# Reshaping a nanobody's interface with the YdaS antitoxin

The target was YdaS, the antitoxin of the YdaST toxin-antitoxin system from Burkholderiaceae.

Target sequence: MDMLNHTPNPNVAEALDLLGGDSAVARLLNVRPWAISKWRKSIPPGRVLWLAEQTGWRKTPHQLCPEIYPNERDGMPLSLQLAQVPA

Starting nanobody, numbered sequentially: QVQLVESGGGMVQPGGSLRLSCAASGFTFSNSAMSWVRRAPGKGPEWVSDIYGILDFTYYADSVKGRFTISRDNAKNTLYLQMNSLKPEDTALYYCVKQSHYDGEWSDSWGQGTQVTVSS

A model of the two together, with the target as the first chain:
Amino acid sequence: MDMLNHTPNPNVAEALDLLGGDSAVARLLNVRPWAISKWRKSIPPGRVLWLAEQTGWRKTPHQLCPEIYPNERDGMPLSLQLAQVPA
Amino acid sequence: QVQLVESGGGMVQPGGSLRLSCAASGFTFSNSAMSWVRRAPGKGPEWVSDIYGILDFTYYADSVKGRFTISRDNAKNTLYLQMNSLKPEDTALYYCVKQSHYDGEWSDSWGQGTQVTVSS
């Protein structure tokens, strides 16, 4: 159990699975799959926006890491904030 | 360095169709976030469509839904906007935009634009 995070974030797991799983994401980043599997416990802060973007913002930065992105639309592109007001 | 070159604009009658192209270079194209934005005479920029990620998730402004289709051909590093059922209100300079984020801040790169004129 990750003592600092306390519980895994299911939105990260769902984002990775949407993209085809750890191996598919690892290929996009040219890393080993086990490097991605660690994200299921704790996503690196510097990868949050990239992952959200790859899901087409179906997982927002807030959903992936509310500790860094505390408001629902934090980190989202301006175009989607204006276009998606009545989500 | 990011380069974006739009083409395919022109004059068309209402109800007609055009396909815009944006030739891209200087970044990893296939998983990038890209947009079409238009600027009508005397108006500010209006977002038209986005495409995101390796799975090509797409979004459209309400004014163009069902008429416009954003797509890309990763083998050609080219973004497209297929515009059908064109209306005079679609007359604008259309820009290809690459969305980027750096350390939590957005930094967009814009092409020069291609003119679309819809009139009878």
């Amino acid at each position: 159990m990750d003592m600092l995070n306390h519980t895994p974030n299911p939105n990260v797991a769902e984002a990775l699975d949407l993209l085809g799983g750890d191996s598919a994401v690892a290929r996009l980043l040219n890393v080993r799959p086990w490097a991605i599997s660690k994200w299921r416990k704790s996503i690196p802060p510097g990868r949050v926006l990239w992952l959200a973007e790859q899901t087409g913002w179906r997982k927002t930065p807030h959903q992936l890491c509310p500790e860094i992105y505390p408001n629902e639309r934090d980190g989202m592109p301006l175009s989607l904030q204006l276009a998606q007001v009545p989500a | 360095q990011v380069q974006l070159v739009e083409s395919g604009g022109g004059m068309v009658q209402p109800g007609g169709s055009l396909r815009l192209s944006c030739a891209a270079s200087g970044f990893t194209f296939s998983n990038s976030a890209m947009s079409w934005v238009r600027r009508a005479p005397g108006k500010g920029p209006e977002w038209v469509s986005d495409i995101y990620g390796i799975l090509d998730f797409t979004y459209y402004a309400d004014s163009v839904k069902g008429r416009f289709t954003i797509s890309r051909d990763n083998a050609k590093n080219t973004l497209y906007l297929q515009m059908n059922s064109l209306k005079p209100e679609d007359t604008a300079l259309y820009y290809c935009v690459k969305q980027s984020h750096y350390d939590g801040e957005w930094s967009d790169s814009w092409g020069q634009g291609t003119q679309v004129t819809v009139s009878s």

All structures and changes in binding described here were computed predictions, not measurements.

## CDR2 and its neighboring loops

The first step put alanine in place of the binder's Gly53, which grazed target Glu53 and Gln54, and serine in place of Ile54, which lay against target Leu28 and made a backbone hydrogen bond to Gln54. With both in place, the binder was predicted to fall far short of the start. No reliable pose emerged, and neither mutation could be blamed alone.

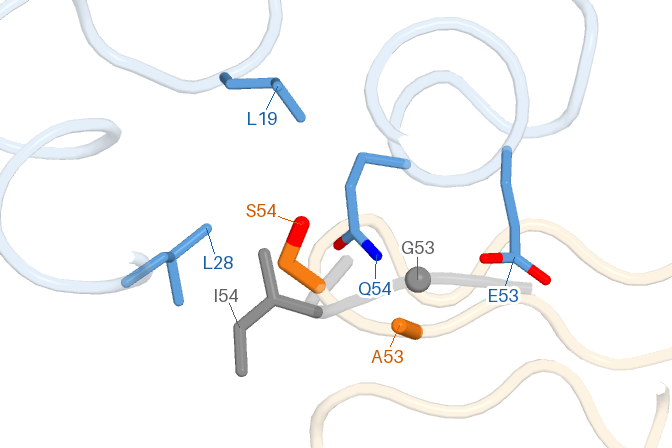
Alanine and serine in place of Gly53 and Ile54, overlaid on the earlier pose, with old side chains gray, new ones orange, and target residues including Leu28 and Gln54 blue. Each close-up shows one of several predicted models, with close polar atoms joined by dashes; some don't hold up in repeat predictions, and the text doesn't count them.

Next came aspartate alone in place of Gly53, beside target Glu53 and Gln54. Under this mutation, the modelled interface became far weaker. The binder could not be placed confidently, perhaps because aspartate crowded a tight spot and repelled the target's glutamate.

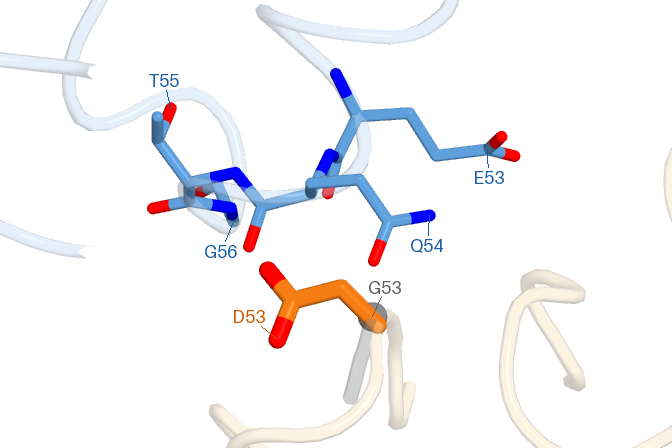
Aspartate in place of Gly53, overlaid on the earlier pose near target Glu53 and Gln54.

Glycine then replaced Asn31, which had a backbone hydrogen bond to target Gln54, and methionine replaced Phe57, which covered target Leu18, Thr55, Gly56 and Arg58. Introducing them brought a steep decline in predicted binding. Without a dependable pose, the cause stayed unclear.

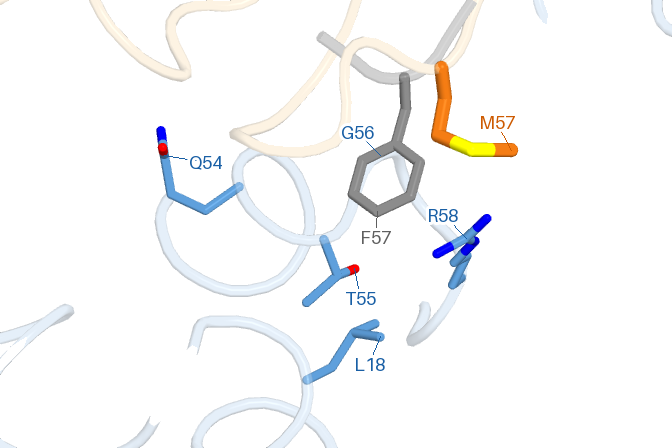
Methionine in place of Phe57, near target Leu18, Gly56 and Arg58.

Another step put phenylalanine in place of Leu55, which touched target Leu18 and Leu19, and glutamate in place of Gly104, which brushed target Leu49. So altered, the binder was expected to trail the start badly. Its placement was uncertain; either added bulk or added charge might have interfered.

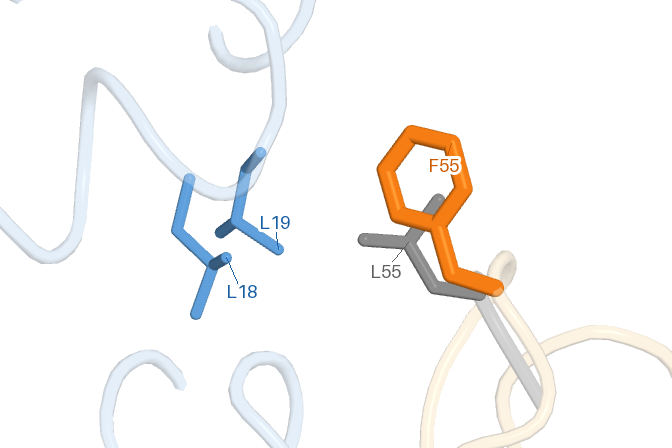
Phenylalanine in place of Leu55, near target Leu18 and Leu19.

Glycine went in place of Ala33, which rested on target Glu53, together with valine in place of Phe57, the ring over target Leu18, Thr55, Gly56 and Arg58. Under these mutations the predicted interface grew stronger, and this variant became the current lead. Gly33 made a backbone hydrogen bond to target Glu53, while Val57 kept contact with target Gly56 and Arg58. Removing alanine's methyl group may have let the backbone approach, though neither mutation was tested alone.

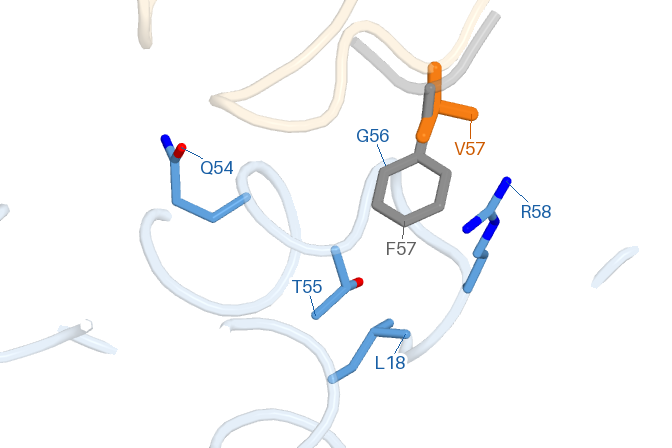
Valine in place of Phe57, near target Gly56 and Arg58.

## The CDR2 tyrosines and CDR1

On this new background, phenylalanine replaced Leu55, now touching target Leu19, and arginine replaced Tyr59, which hydrogen-bonded to the target's Gly56 backbone and met its Leu80 and Gln84. The pair produced a large drop in computed binding. No trustworthy pose remained. Phe55 had now featured in two poor variants, but always with another mutation.

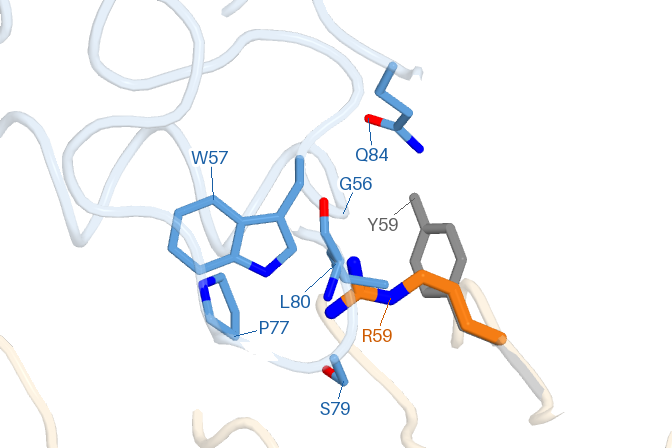
Arginine in place of Tyr59, overlaid on the earlier pose near target Gly56, Leu80 and Gln84.

The next step put leucine in place of Asn31, the partner of target Gln54, and isoleucine in place of Tyr52, which nestled against target Trp57, Pro77 and Leu80. Carrying both, the binder was predicted to fall far below the current lead. Its position was unresolved, possibly because isoleucine could not cover the surface that the ring had.

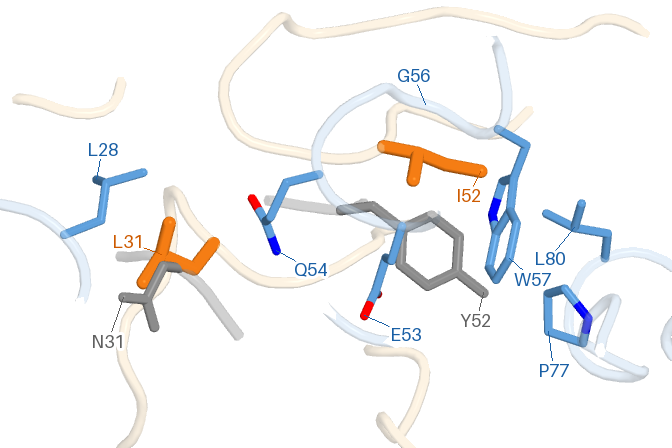
Leucine and isoleucine in place of Asn31 and Tyr52, near target Gln54, Trp57 and Pro77.

Leucine was then tried in place of Tyr52, at the same patch, with alanine in place of Val57, which touched target Gly56 and Arg58. The modelled interface became much weaker. No convincing pose was found, and either smaller side chain could have left a gap.

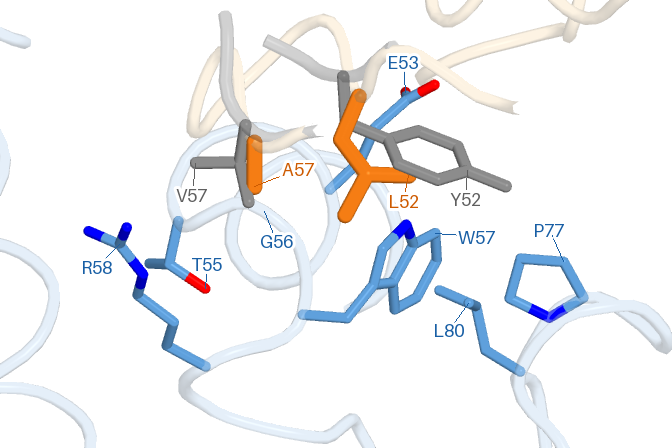
Leucine and alanine in place of Tyr52 and Val57, overlaid on the earlier pose near target Trp57 and Arg58.

Phenylalanine in place of Tyr59 removed just the hydroxyl from a residue contacting target Gly56, Leu80 and Gln84. The result was a decline in predicted binding. The ring still met target Leu80, but the Gln84 contact and the hydrogen bond to the Gly56 backbone disappeared, suggesting that the hydroxyl helped anchor it.

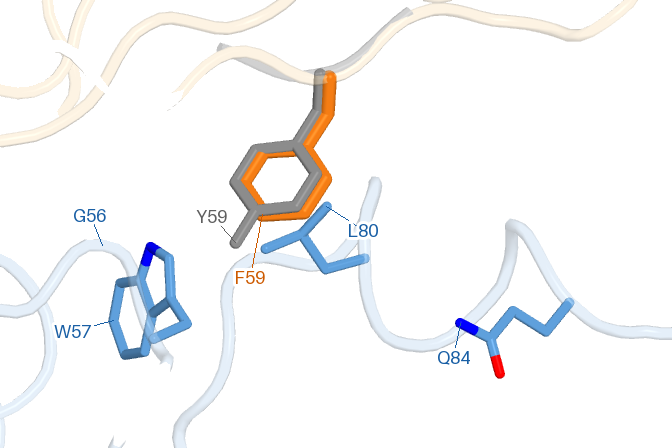
Phenylalanine in place of Tyr59, near target Gly56 and Leu80.

Threonine followed in place of Asn31, whose contact was the backbone hydrogen bond to target Gln54. With it, the binder was predicted to outbind the current lead, and the mutation was carried forward. Thr31 kept the bond and also pressed against that glutamine, although binder Tyr59 lost touch with target Gln84. The short, branched side chain probably fitted more snugly.

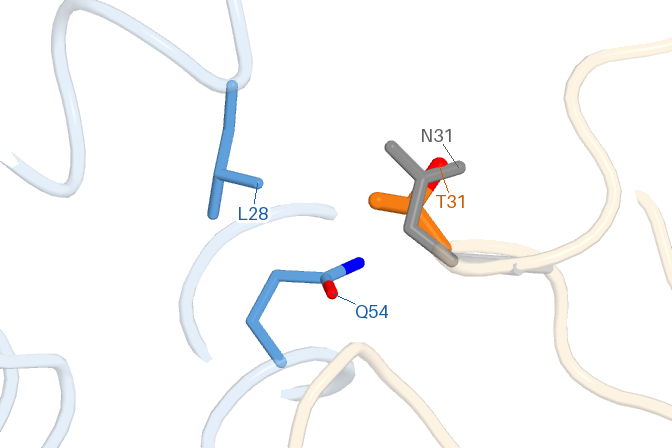
Threonine in place of Asn31, near target Leu28 and Gln54.

## Around the target's leucines and Glu53

Leucine in place of Tyr52, which now touched target Glu53, Trp57, Pro77 and Leu80, was paired with glutamate in place of Leu55, which met target Leu18 and Leu19. Under these mutations, the computed interface weakened greatly. No pose was credible; losing the ring and setting a charge against nonpolar leucines were both plausible causes.

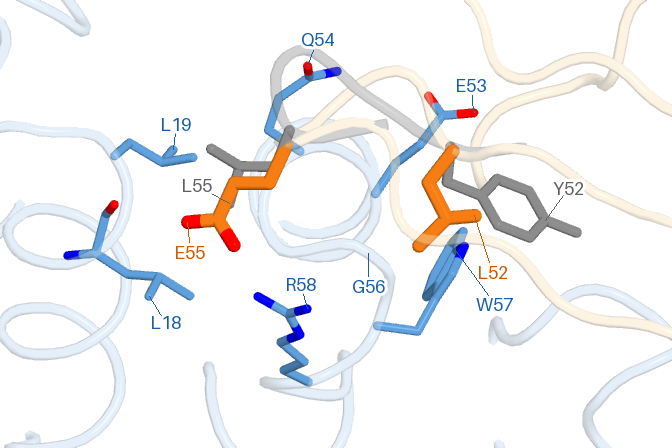
Leucine and glutamate in place of Tyr52 and Leu55, overlaid on the earlier pose near target Leu18, Leu19 and Trp57.

One step put leucine in place of Ile54, the neighbor of target Leu28 and Gln54. Introducing this isomer brought a sharp decline in predicted binding. Yet both the Leu28 packing and the backbone hydrogen bond to Gln54 survived, so the contacts did not explain the loss.

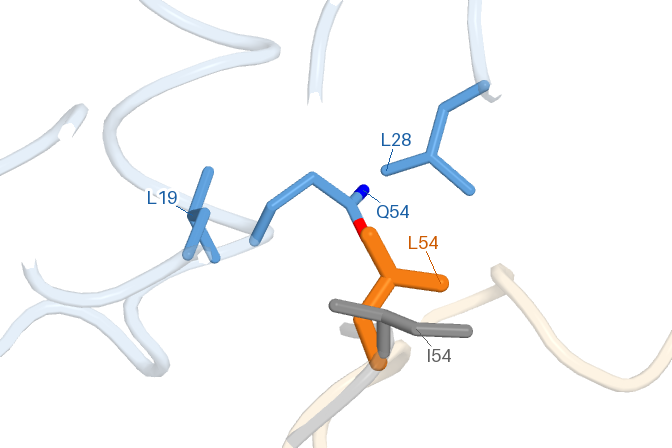
Leucine in place of Ile54, near target Leu28 and Gln54.

In CDR3, tyrosine replaced His101, which lay against target Leu49 and Glu53 and hydrogen-bonded to the latter. With tyrosine there, the binder was expected to underperform the current lead. Tyr101 retained only target Leu49, although binder Trp106 gained a hydrogen bond to the target's Met76 backbone. The longer ring was probably poorly placed to engage the glutamate.

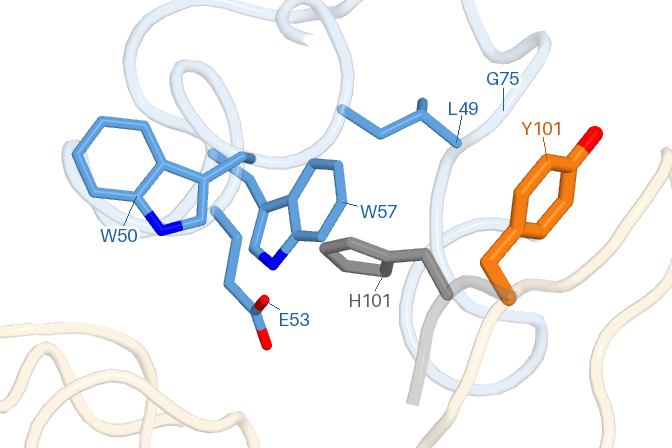
Tyrosine in place of His101, near target Leu49 and Glu53.

Methionine alone then went in place of Tyr52, amid target Glu53, Trp57, Pro77 and Leu80. The predicted interface became far weaker. The binder had no well-defined placement, suggesting that a flexible nonpolar chain could not stand in for tyrosine's flat ring.

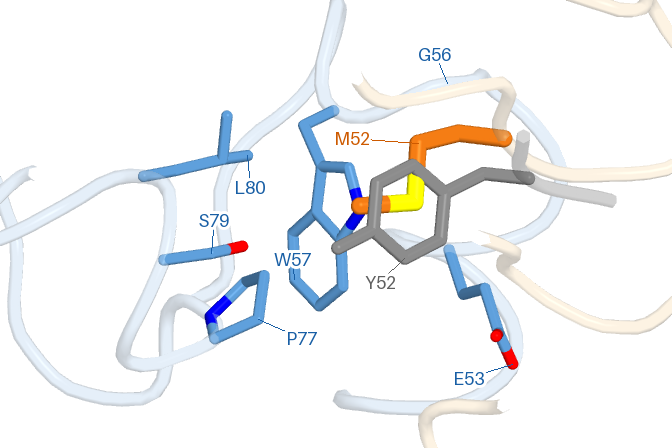
Methionine in place of Tyr52, near target Trp57, Pro77 and Leu80.

Histidine was tried in place of Ile54, beside target Leu28 and Gln54. It gave a large fall in computed binding. Again the packing and backbone hydrogen bond persisted. Isoleucine's branching close to the backbone, which both leucine and histidine lack, may have supported the loop's shape.

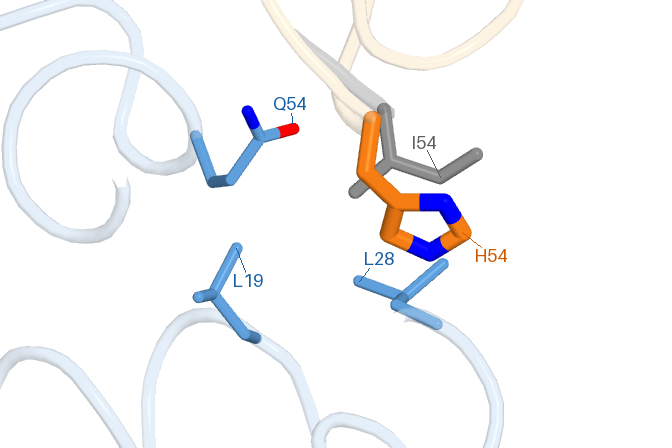
Histidine in place of Ile54, near target Leu28 and Gln54.

## The surface around target Pro77

Serine replaced Trp106, which spanned target Trp57, Met76 and Pro77 and hydrogen-bonded to the Gly75 backbone. With serine in place, the binder was predicted to roughly match the current lead, and the mutation was not kept. Ser106 made no lasting contact. Binder His101 lost its hydrogen bond to target Glu53, while binder Tyr102 gained one and met target Leu49, perhaps compensating.

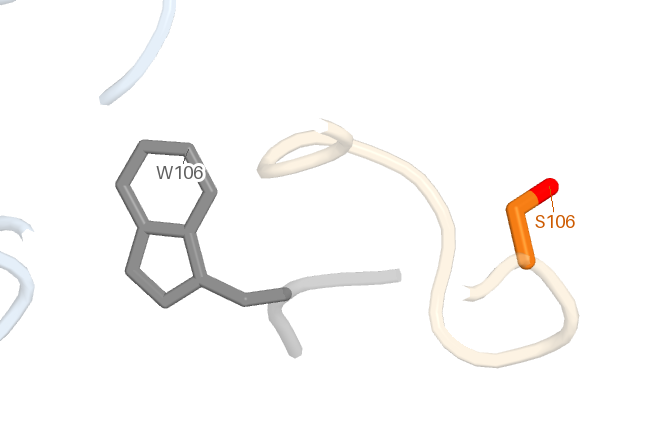
Serine in place of Trp106, with the old binder overlaid on the new pose.

Tyrosines then went in place of both Trp106, with those same contacts, and Asp108, which had no consistent target partner. Under these mutations the modelled interface became stronger, and both joined the current lead. Tyr106 kept the bond to target Gly75 and the packing against Met76 and Pro77, while Tyr108 only skimmed target Leu78. A better-fitting ring or the removal of a charge may have helped, but the contacts did not settle it.

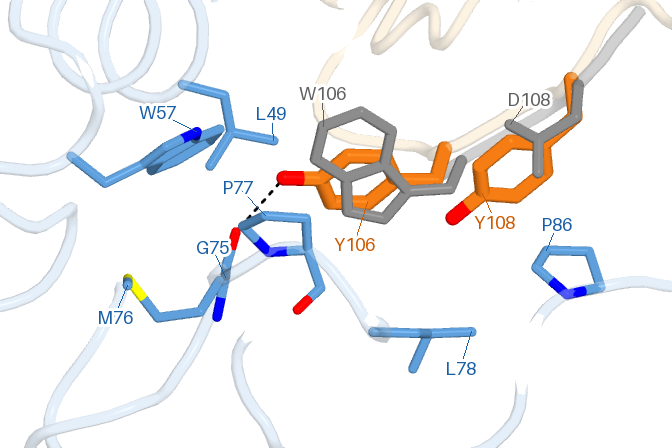
Tyrosines in place of Trp106 and Asp108, near target Gly75, Met76, Pro77 and Leu78.

Valine replaced Tyr52, which by now also hydrogen-bonded to target Ser79, and glycine replaced Tyr108, beside target Leu78. Together they brought a steep decline in predicted binding. The pose shifted: Val52 touched target Glu53, Gly56 and Trp57 but not Pro77, Ser79 or Leu80, and Gly108 had no stable contact. Binder Val57 reached target Arg58, but His101 lost target Trp50, and Tyr106 lost target Gly75 and Met76. Tyr52 had probably helped orient the binder, though its role was not isolated here.

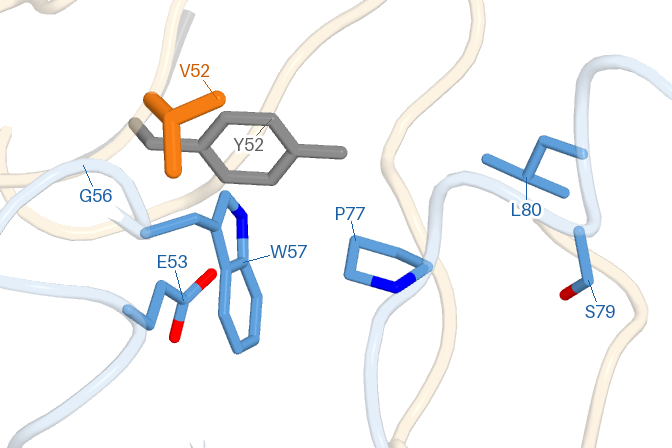
Valine in place of Tyr52, near target Trp57, Pro77 and Ser79.

## The whole interface

The best design carried Thr31, Gly33, Val57, Tyr106 and Tyr108. It was predicted to bind far better than the start, with moderate confidence in its modelled interface.

Final sequence: QVQLVESGGGMVQPGGSLRLSCAASGFTFSTSGMSWVRRAPGKGPEWVSDIYGILDVTYYADSVKGRFTISRDNAKNTLYLQMNSLKPEDTALYYCVKQSHYDGEYSYSWGQGTQVTVSS

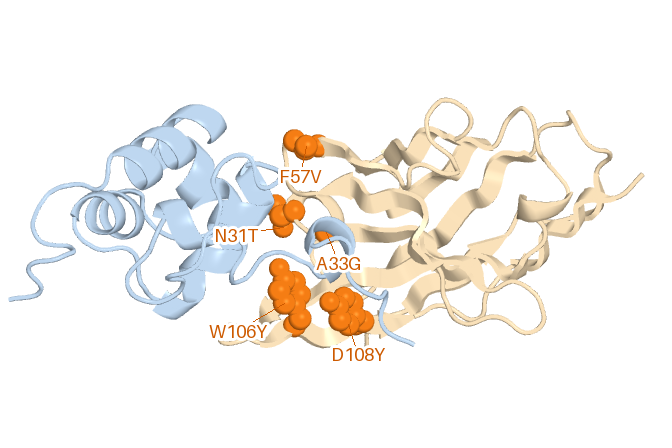
The final complex, with the target pale blue, the binder pale orange and the side chains that differ from the start as orange spheres.

The predictions favored a binder anchored by CDR2: tyrosine at 52 against target Trp57, Pro77 and Leu80, isoleucine at 54 against target Leu28, and tyrosine at 59 bonding to the target's Gly56 backbone. Leu55 and Val57 supplied further packing, though they were changed only in paired mutations. Elsewhere, the predictions favored compact Thr31 and Gly33 beside target Gln54 and Glu53, and His101 bonding to that glutamate. Framework Trp47 and Asp50 met target Ser79 but were never varied. Position 106 was more tolerant, doing best as tyrosine alongside Tyr108.

The changes to avoid, by these predictions, were nonaromatic residues at 52, removal of the hydroxyl at 59, tyrosine at 101, probably any enlargement of Gly53, and even as mild a replacement as leucine for Ile54.